# How Side Chains Shape a Nanobody Interface on a Ycf48/Hcf136-like Domain

The target is a Ycf48/Hcf136-like domain-containing protein from Anaerolineae, annotated as a photosystem II assembly factor. The binder is a nanobody, a single antibody domain of 122 residues. Both chains are numbered sequentially from their first residue.

Target sequence: MLSLAISPHFAGDGILLAGTEANGLFRSDDRGRTWTRLGQEVIAGAVNSILLSPQFPTSADVLAMTGDELFVSRDGGQTWSQWATELNLAEGLAAVAAPQGLAPGAPLLVGLLDGRVLYS

Starting nanobody sequence: QVQLQESGGGSVQPGGSLTLSCAASGYTSSILLMGWFRQAPGKENEGVAAIMASNGYTTYADSVKGRFTISRDNAKDTVYLRMNSLKPEDTAIYYCASYGADEETGVPVVYWGQGTQVTVSS

The two are predicted to dock like this:
Amino acid sequence: MLSLAISPHFAGDGILLAGTEANGLFRSDDRGRTWTRLGQEVIAGAVNSILLSPQFPTSADVLAMTGDELFVSRDGGQTWSQWATELNLAEGLAAVAAPQGLAPGAPLLVGLLDGRVLYS
Amino acid sequence: QVQLQESGGGSVQPGGSLTLSCAASGYTSSILLMGWFRQAPGKENEGVAAIMASNGYTTYADSVKGRFTISRDNAKDTVYLRMNSLKPEDTAIYYCASYGADEETGVPVVYWGQGTQVTVSS
């Protein structure tokens, strides 16, 4: 099962990101004609949710949710770091929302598999 | 793995309306996004509209906002493009696309329809 995120300007820029069950994260800049794997040194396995900045691609922030980690890129998926490391995510992640976008310091709502909702 | 069948193209005068349909068959449970693209003579393929299967989120090219509406019939795995207030610059071959997972490998894949001609002229 894939997760999929499209650029807010997808009709014009053709940018999509896809999270896979076992092979990490991919990006296409050509409406899905070709795909490049992203973050393979740090993001392995499942990517179950992807959020793009509301200003993407002008703001190149991307959030990727794995089974138990949150990763952020500030360069459109070329490099990645962990986000929300202060939260205990060991129960596993069900959902993530970024109601104010993905800028540094922006709050995240994080749903765990056990039903709890954490705030970052 | 996914087959797409477009219909509804044709000729209309400026200001007219058409509705395009795209029916998906095959491994349709994998479809996450469906969209419409178009290619006019002498121009590159461009996006027109797309709809996410999971939540119904839609996006439109600026040139068609307010005139075109994309919608999806979940029960039939069919998307529609209702085109109102058509202009000569909307003349193009319109292609349906579906985005999902390859059935065997699980990696991202796009499938395209054969295209349907829309012609807007006096």

The starting design lays all three of its binding loops (CDRs) and part of its framework on a largely apolar surface. In CDR1, Leu32 and Leu33 cover target Leu2, Leu4, Ile6 and Phe10. In CDR2, Ala50 and Thr59 meet target Phe10, while Met52 and Tyr57 reach target Leu4 and Ile6. In CDR3, Tyr99 rests on target Phe10, Leu16 and Arg31 and hydrogen-bonds to the backbone of Arg31. Pro108 sits among target Leu2, Ala18, Phe26 and Trp35, and Val110 lies against target Gly32. The structures are computed models, and every gain, loss or null result below is likewise a computational estimate, not a measurement.

Each variant is compared with the parent sequence, the best design so far.

## 1. V110A

This replacement trims a CDR3 side chain. In the parent sequence, Val110 packs against target Gly32.

If V110A is tested, it should come out ahead of the parent sequence, so it is carried forward. Ala110 still meets Gly32 in the model. Nearby, binder Val107 now contacts target Phe26, and Trp112 contacts target Arg31 and Arg33. A smaller side chain may let these neighbors settle closer.

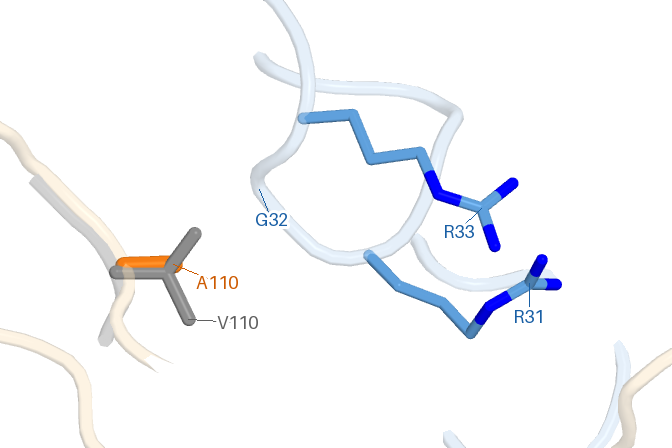
V110A with target Arg31, Gly32 and Arg33; the old side chain is gray, the new one orange and the target residues blue. Here and below, any dashes link polar atoms that lie close in one sampled model; a bond that most other predictions lack is treated as absent in the text.

## 2. T59I + P108A

Two replacements come together. Thr59, in CDR2, only grazes target Ile6, Pro8 and Phe10. Pro108, in CDR3, packs against target Leu2, Ala18, Phe26 and Trp35.

The T59I + P108A variant binds the target much worse, probably, and the parent sequence stands. The model gives no trustworthy placement for either new side chain, so the contacts cannot say which replacement does the damage.

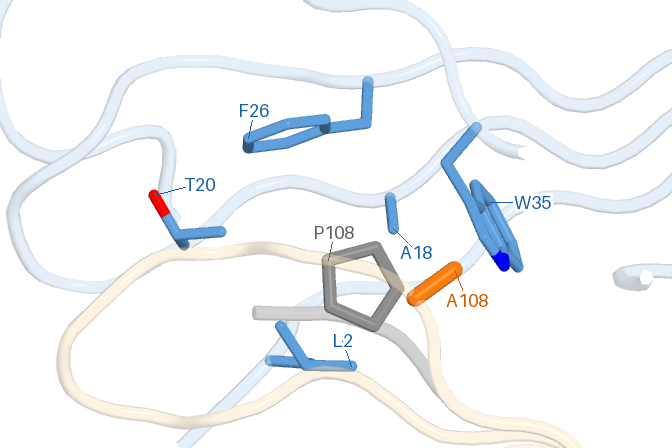
P108A, laid onto the earlier design's pose, with target Leu2, Ala18, Thr20, Phe26 and Trp35.

## 3. V107W + P108I

Both replacements enlarge neighboring CDR3 residues. Val107 contacts target Phe26; Pro108 holds its place among Leu2, Ala18, Phe26 and Trp35.

V107W + P108I — predicted call: much worse. The parent sequence is unchanged. Again the modelled interface is too uncertain to read, and the effects of the two replacements cannot be separated.

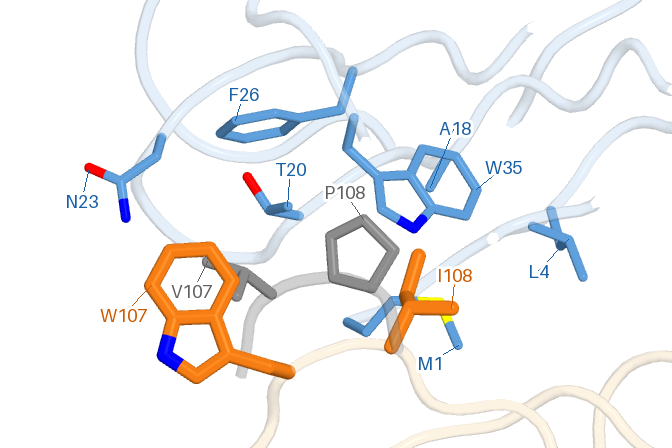
P108I and V107W with target Met1, Leu4, Ala18, Thr20, Asn23, Phe26 and Trp35.

## 4. P108N

Here position 108 changes alone. Pro108, with its four target contacts, gives way to a polar amide.

If P108N is tested, it should come out far behind the parent sequence, which is kept. No reliable pose emerges for Asn108. Because this is a single replacement, the predicted loss belongs to position 108. One possible reason is that asparagine lacks the ring that stiffens proline's backbone.

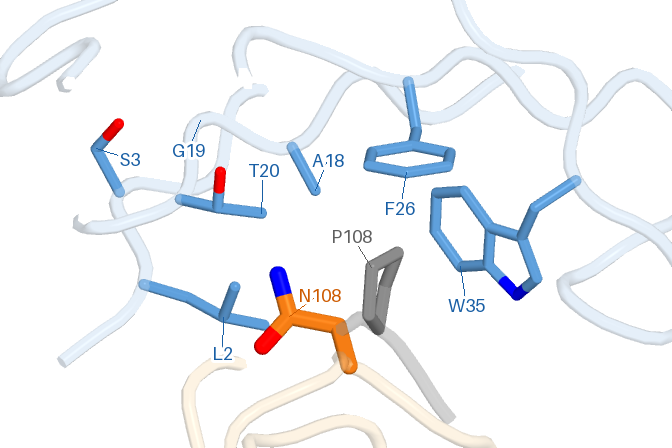
P108N, laid onto the earlier design's pose, with target Leu2, Ser3, Ala18, Gly19, Thr20, Phe26 and Trp35.

## 5. Y99E

Tyr99, in CDR3, packs against target Phe10, Leu16 and Arg31, and its side chain hydrogen-bonds to the backbone of Arg31. The replacement is acidic.

The Y99E variant binds the target much worse, probably, and is not kept. The position of Glu99 cannot be modelled with confidence. A negative charge near Arg31 might look attractive, but glutamate has no aromatic ring to offer Phe10 and Leu16, which may matter more.

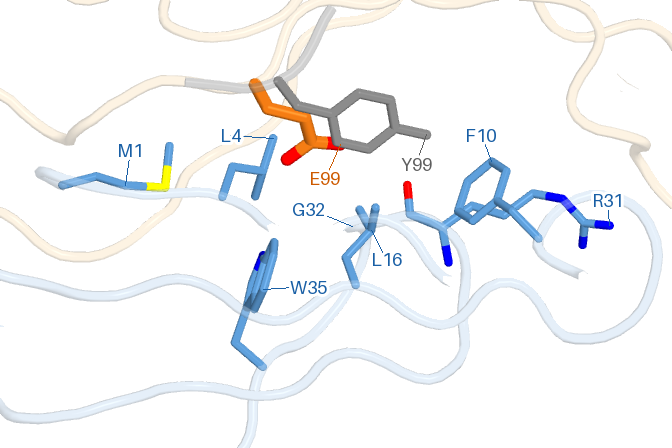
Y99E with target Met1, Leu4, Phe10, Leu16, Arg31, Gly32 and Trp35.

## 6. Y99T

The same tyrosine is now exchanged for threonine, which keeps a hydroxyl group but loses the ring.

Y99T — predicted call: worse. The parent sequence remains. Thr99 touches target Trp35 instead of the tyrosine's partners. Binder Leu33 gains target Leu16 but loses Ile6, Val107 gains Asn23, and Phe37 and Asn45 lose contact with Phe10 and Arg31 respectively. The smaller, non-aromatic side chain probably cannot fill the space the tyrosine occupied.

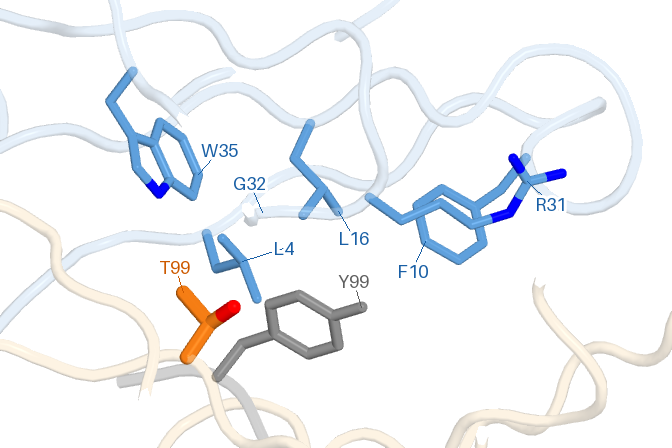
Y99T with target Leu4, Phe10, Leu16, Arg31, Gly32 and Trp35.

## 7. A110Y

This replacement puts a large aromatic residue at position 110, where Ala110 packs against target Gly32.

If A110Y is tested, it should come out far behind the parent sequence, so alanine stays. The model does not settle on a dependable arrangement for Tyr110. Bulk is the likely problem, in keeping with the predicted gain when valine was trimmed to alanine here.

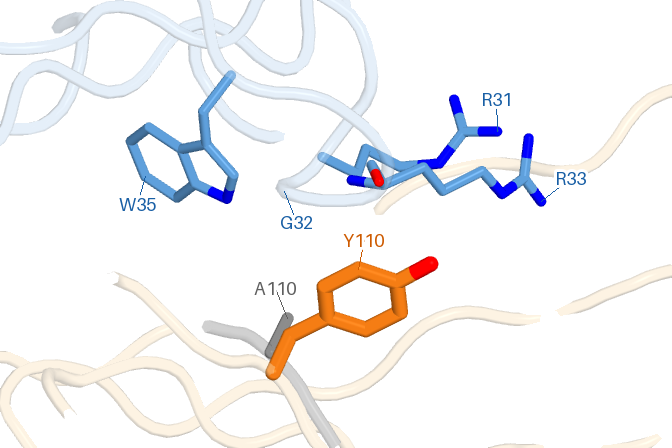
A110Y, laid onto the earlier design's pose, with target Arg31, Gly32, Arg33 and Trp35.

## 8. L33W + P108F

Two large aromatic residues arrive together. Leu33, in CDR1, packs against target Leu4, Ile6 and Phe10; Pro108 keeps its contacts with Leu2, Ala18, Phe26 and Trp35.

The L33W + P108F variant binds the target much worse, probably, and the parent sequence is retained. Neither new side chain can be placed with assurance, and the pair leaves the blame undivided.

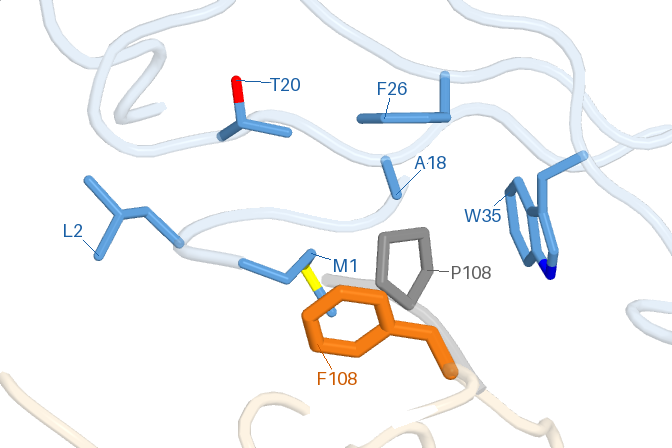
P108F with target Met1, Leu2, Ala18, Thr20, Phe26 and Trp35.

## 9. Y99H

Tyr99 is replaced by histidine, a smaller and more polar aromatic residue. The tyrosine's partners are still Phe10, Leu16 and Arg31, including the hydrogen bond to the Arg31 backbone.

Y99H — predicted call: much worse. The replacement is dropped. His99 keeps the hydrogen bond and the contact with Leu16, but no longer packs against Phe10 or Arg31, and binder Asn45 also loses Arg31. The smaller ring probably covers less of the surface, though the surviving contacts do not fully explain so large a drop.

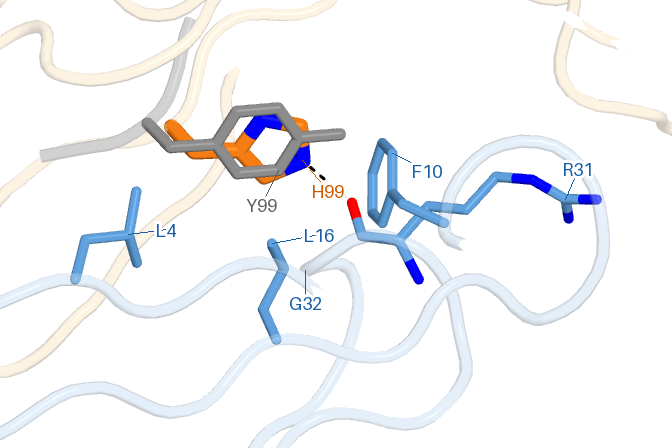
Y99H with target Leu4, Phe10, Leu16, Arg31 and Gly32.

## 10. V107L

Val107, which contacts target Phe26, is exchanged for a slightly longer aliphatic residue.

If V107L is tested, it should come out ahead of the parent sequence, and it is carried forward alongside Ala110. Leu107 keeps Phe26 and adds target Asn23. The extra length plausibly supplies the added contact.

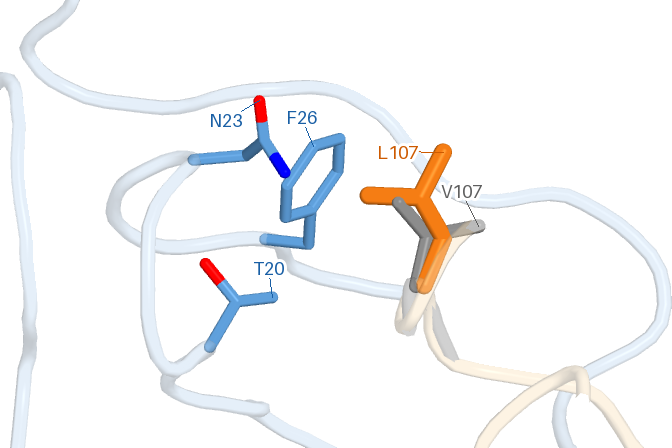
V107L with target Thr20, Asn23 and Phe26.

## 11. Y99W

Tyr99 now gives way to a larger aromatic residue. In the current parent sequence it packs against target Leu16 and Arg31 and hydrogen-bonds to the Arg31 backbone.

The Y99W variant binds the target about equally, probably, so tyrosine is kept. Trp99 retains those contacts, including the hydrogen bond, and also packs against Phe10. Both residues pair a large aromatic ring with hydrogen-bonding ability, which may be why they rank alike.

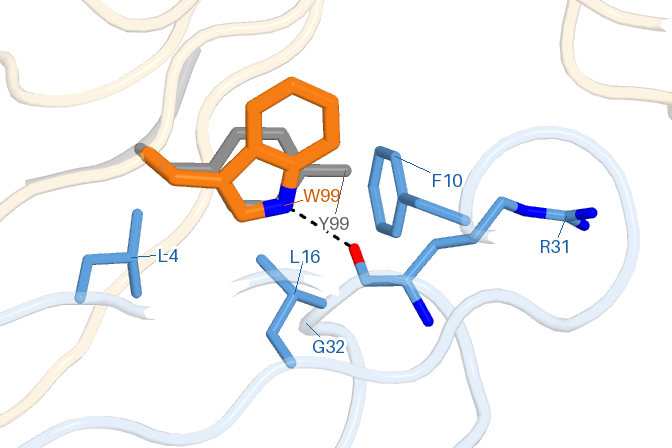
Y99W with target Leu4, Phe10, Leu16, Arg31 and Gly32.

## 12. T59M

Thr59 packs against target Phe10, and its side chain hydrogen-bonds to the backbone of Pro8. Methionine is longer and apolar.

T59M — predicted call: no difference. Threonine stays. Met59 packs against Ile6, Pro8 and Phe10, but the hydrogen bond is gone, and binder Met52 and Tyr57 lose Leu4 and Ile6 respectively. The added packing and these losses may roughly cancel.

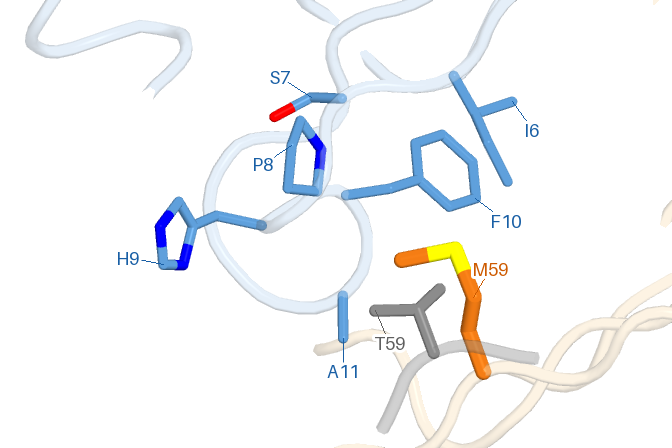
T59M with target Ile6, Ser7, Pro8, His9, Phe10 and Ala11.

## 13. V109Y

Val109, in CDR3, makes only glancing contact with target Trp35. Tyrosine is much larger and carries a hydroxyl group.

If V109Y is tested, it should come out far behind the parent sequence, which does not change. Tyr109 finds no lasting partner on the target, while binder Met52 loses Leu4 and Trp112 loses Arg31. The added bulk may disturb the surrounding interface.

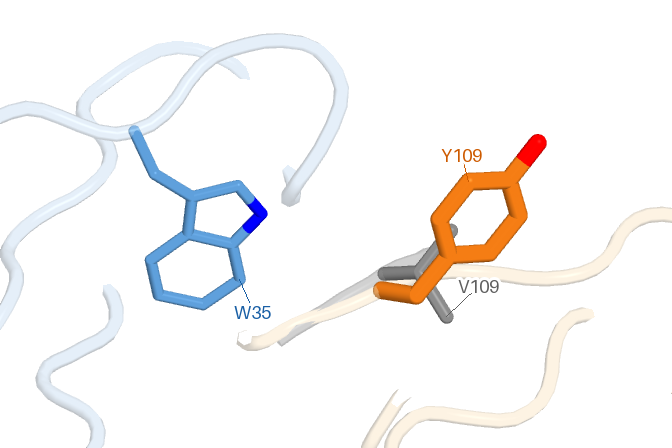
V109Y with target Trp35.

## 14. L107Y

Leu107, carried forward earlier, packs against target Asn23 and Phe26. It is now replaced by tyrosine.

The L107Y variant binds the target about equally, probably, and leucine is kept. Tyr107 still meets Asn23 but loses Phe26. The contacts alone do not show what makes up for that loss.

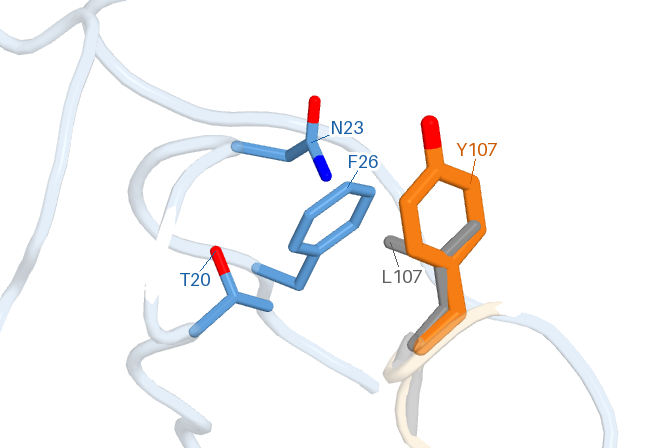
L107Y with target Thr20, Asn23 and Phe26.

## 15. L33W

Tryptophan returns to position 33, this time alone. Leu33 packs against target Leu4, Ile6 and Phe10.

L33W — predicted call: much worse. The parent sequence stands. Trp33 has no convincing modelled position. Tested singly, the replacement appears harmful by itself, perhaps because the side chain is too large for the space.

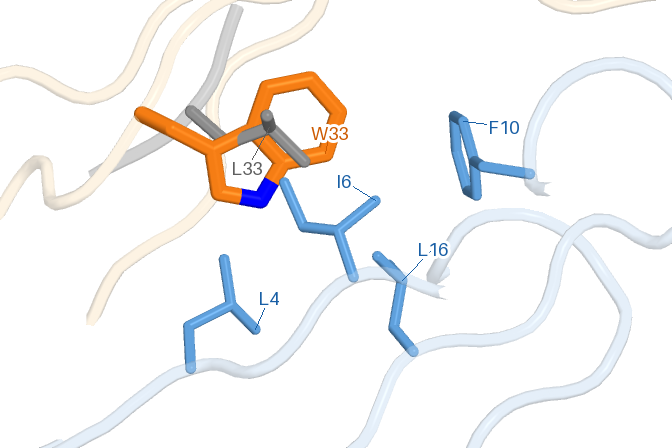
L33W with target Leu4, Ile6, Phe10 and Leu16.

## 16. Y57L + Y99L

Two tyrosines become leucines. Tyr57, in CDR2, packs against target Ile6; Tyr99 packs against Leu16 and Arg31 and hydrogen-bonds to the Arg31 backbone.

If Y57L + Y99L is tested, it should come out far behind the parent sequence, so both tyrosines stay. Leu57 only skims Ile6. Leu99 shifts to Leu4 and Trp35, and its side chain cannot form a hydrogen bond. Binder Leu33 gains Leu16, and Asn45 gains a hydrogen bond to Arg31, evidently without compensating. The shares of the two replacements remain unknown.

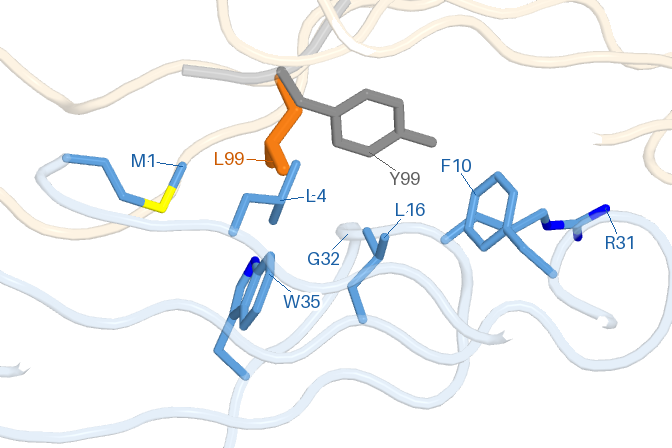
Y99L with target Met1, Leu4, Phe10, Leu16, Arg31, Gly32 and Trp35.

## 17. L32Q + L33A

Both CDR1 leucines change. Leu32 packs against target Leu2 and Leu4; Leu33 packs against Leu4, Ile6 and Phe10.

The L32Q + L33A variant binds the target better, probably, and both replacements are carried forward. Gln32 keeps Leu2 and Leu4, while Ala33 merely brushes Leu4. Direct contact is reduced, so the contacts do not explain the gain, nor can it be assigned to either replacement.

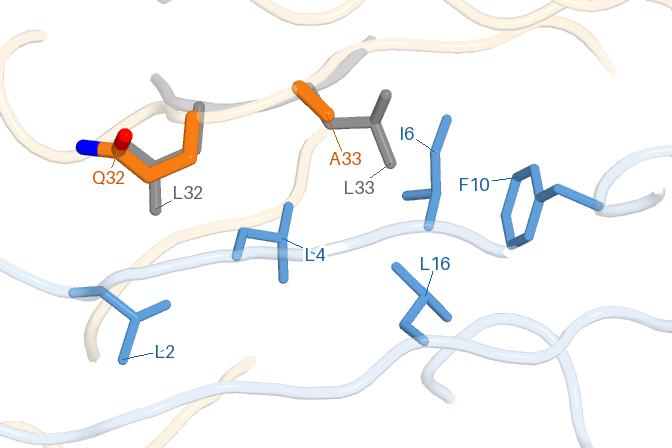
L32Q and L33A with target Leu2, Leu4, Ile6, Phe10 and Leu16.

## 18. P108M + V109I

Pro108 sits among target Leu2, Ala18, Phe26 and Trp35, and neighboring Val109 lightly touches Trp35. Both become other apolar residues.

P108M + V109I — predicted call: much worse. Neither is kept. The modelled pose is too doubtful to interpret, and the two effects cannot be told apart.

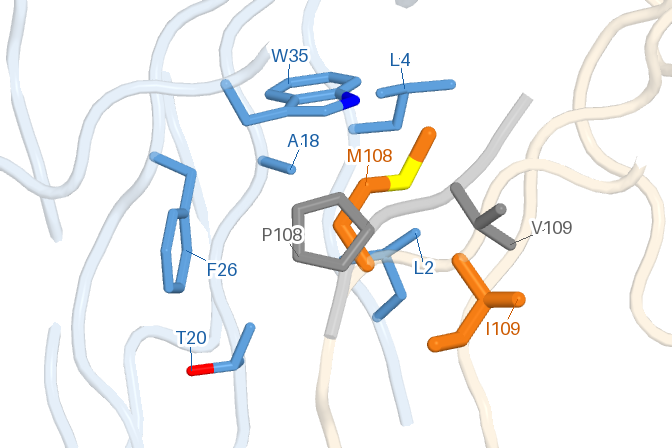
P108M and V109I with target Leu2, Leu4, Ala18, Thr20, Phe26 and Trp35.

## The final design

The best design combines L32Q, L33A, V107L and V110A, and is predicted to bind far better than the starting design.

Final nanobody sequence: QVQLQESGGGSVQPGGSLTLSCAASGYTSSIQAMGWFRQAPGKENEGVAAIMASNGYTTYADSVKGRFTISRDNAKDTVYLRMNSLKPEDTAIYYCASYGADEETGLPVAYWGQGTQVTVSS

In its confidently modelled interface, Tyr99 packs against target Phe10, Leu16, Arg31 and Gly32 and keeps its hydrogen bond to the Arg31 backbone. Pro108 retains all four of its partners, Leu107 covers Asn23 and Phe26, and Trp112 meets Arg31 and Arg33.

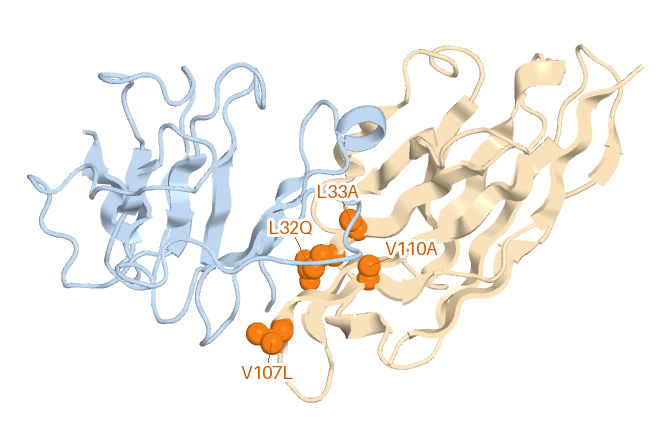
The whole final complex, with the target pale blue, the binder pale orange and the side chains that differ from the start shown as orange spheres.

## What this target wants from a binder

The predictions favor a large aromatic residue at binder position 99 that can also hydrogen-bond to the backbone of target Arg31. Tyrosine and tryptophan rank alike; glutamate, threonine and histidine all fall behind, as does leucine, though it was tried only alongside Y57L.

They also favor proline at 108, facing target Leu2, Ala18, Phe26 and Trp35. Asparagine alone is predicted to be very costly. Alanine, isoleucine, phenylalanine and methionine appear only in poor pairs, so the case against each is weaker.

Position 107 suits a medium-sized apolar side chain near Asn23 and Phe26. Leucine improves on valine, and tyrosine matches leucine; tryptophan was tried only in a failed pair. Position 110, beside Gly32, favors small alanine over valine and especially over tyrosine. At 109, valine is best left alone: tyrosine is predicted to be harmful, and isoleucine was tried only with P108M.

In CDR1, tryptophan at 33 is best avoided, while glutamine at 32 with alanine at 33 is favored as a pair. At 59, threonine and methionine look interchangeable. The broader lesson is that more bulk or more contacts need not mean a better predicted binder; what counts is a side chain suited to its particular place.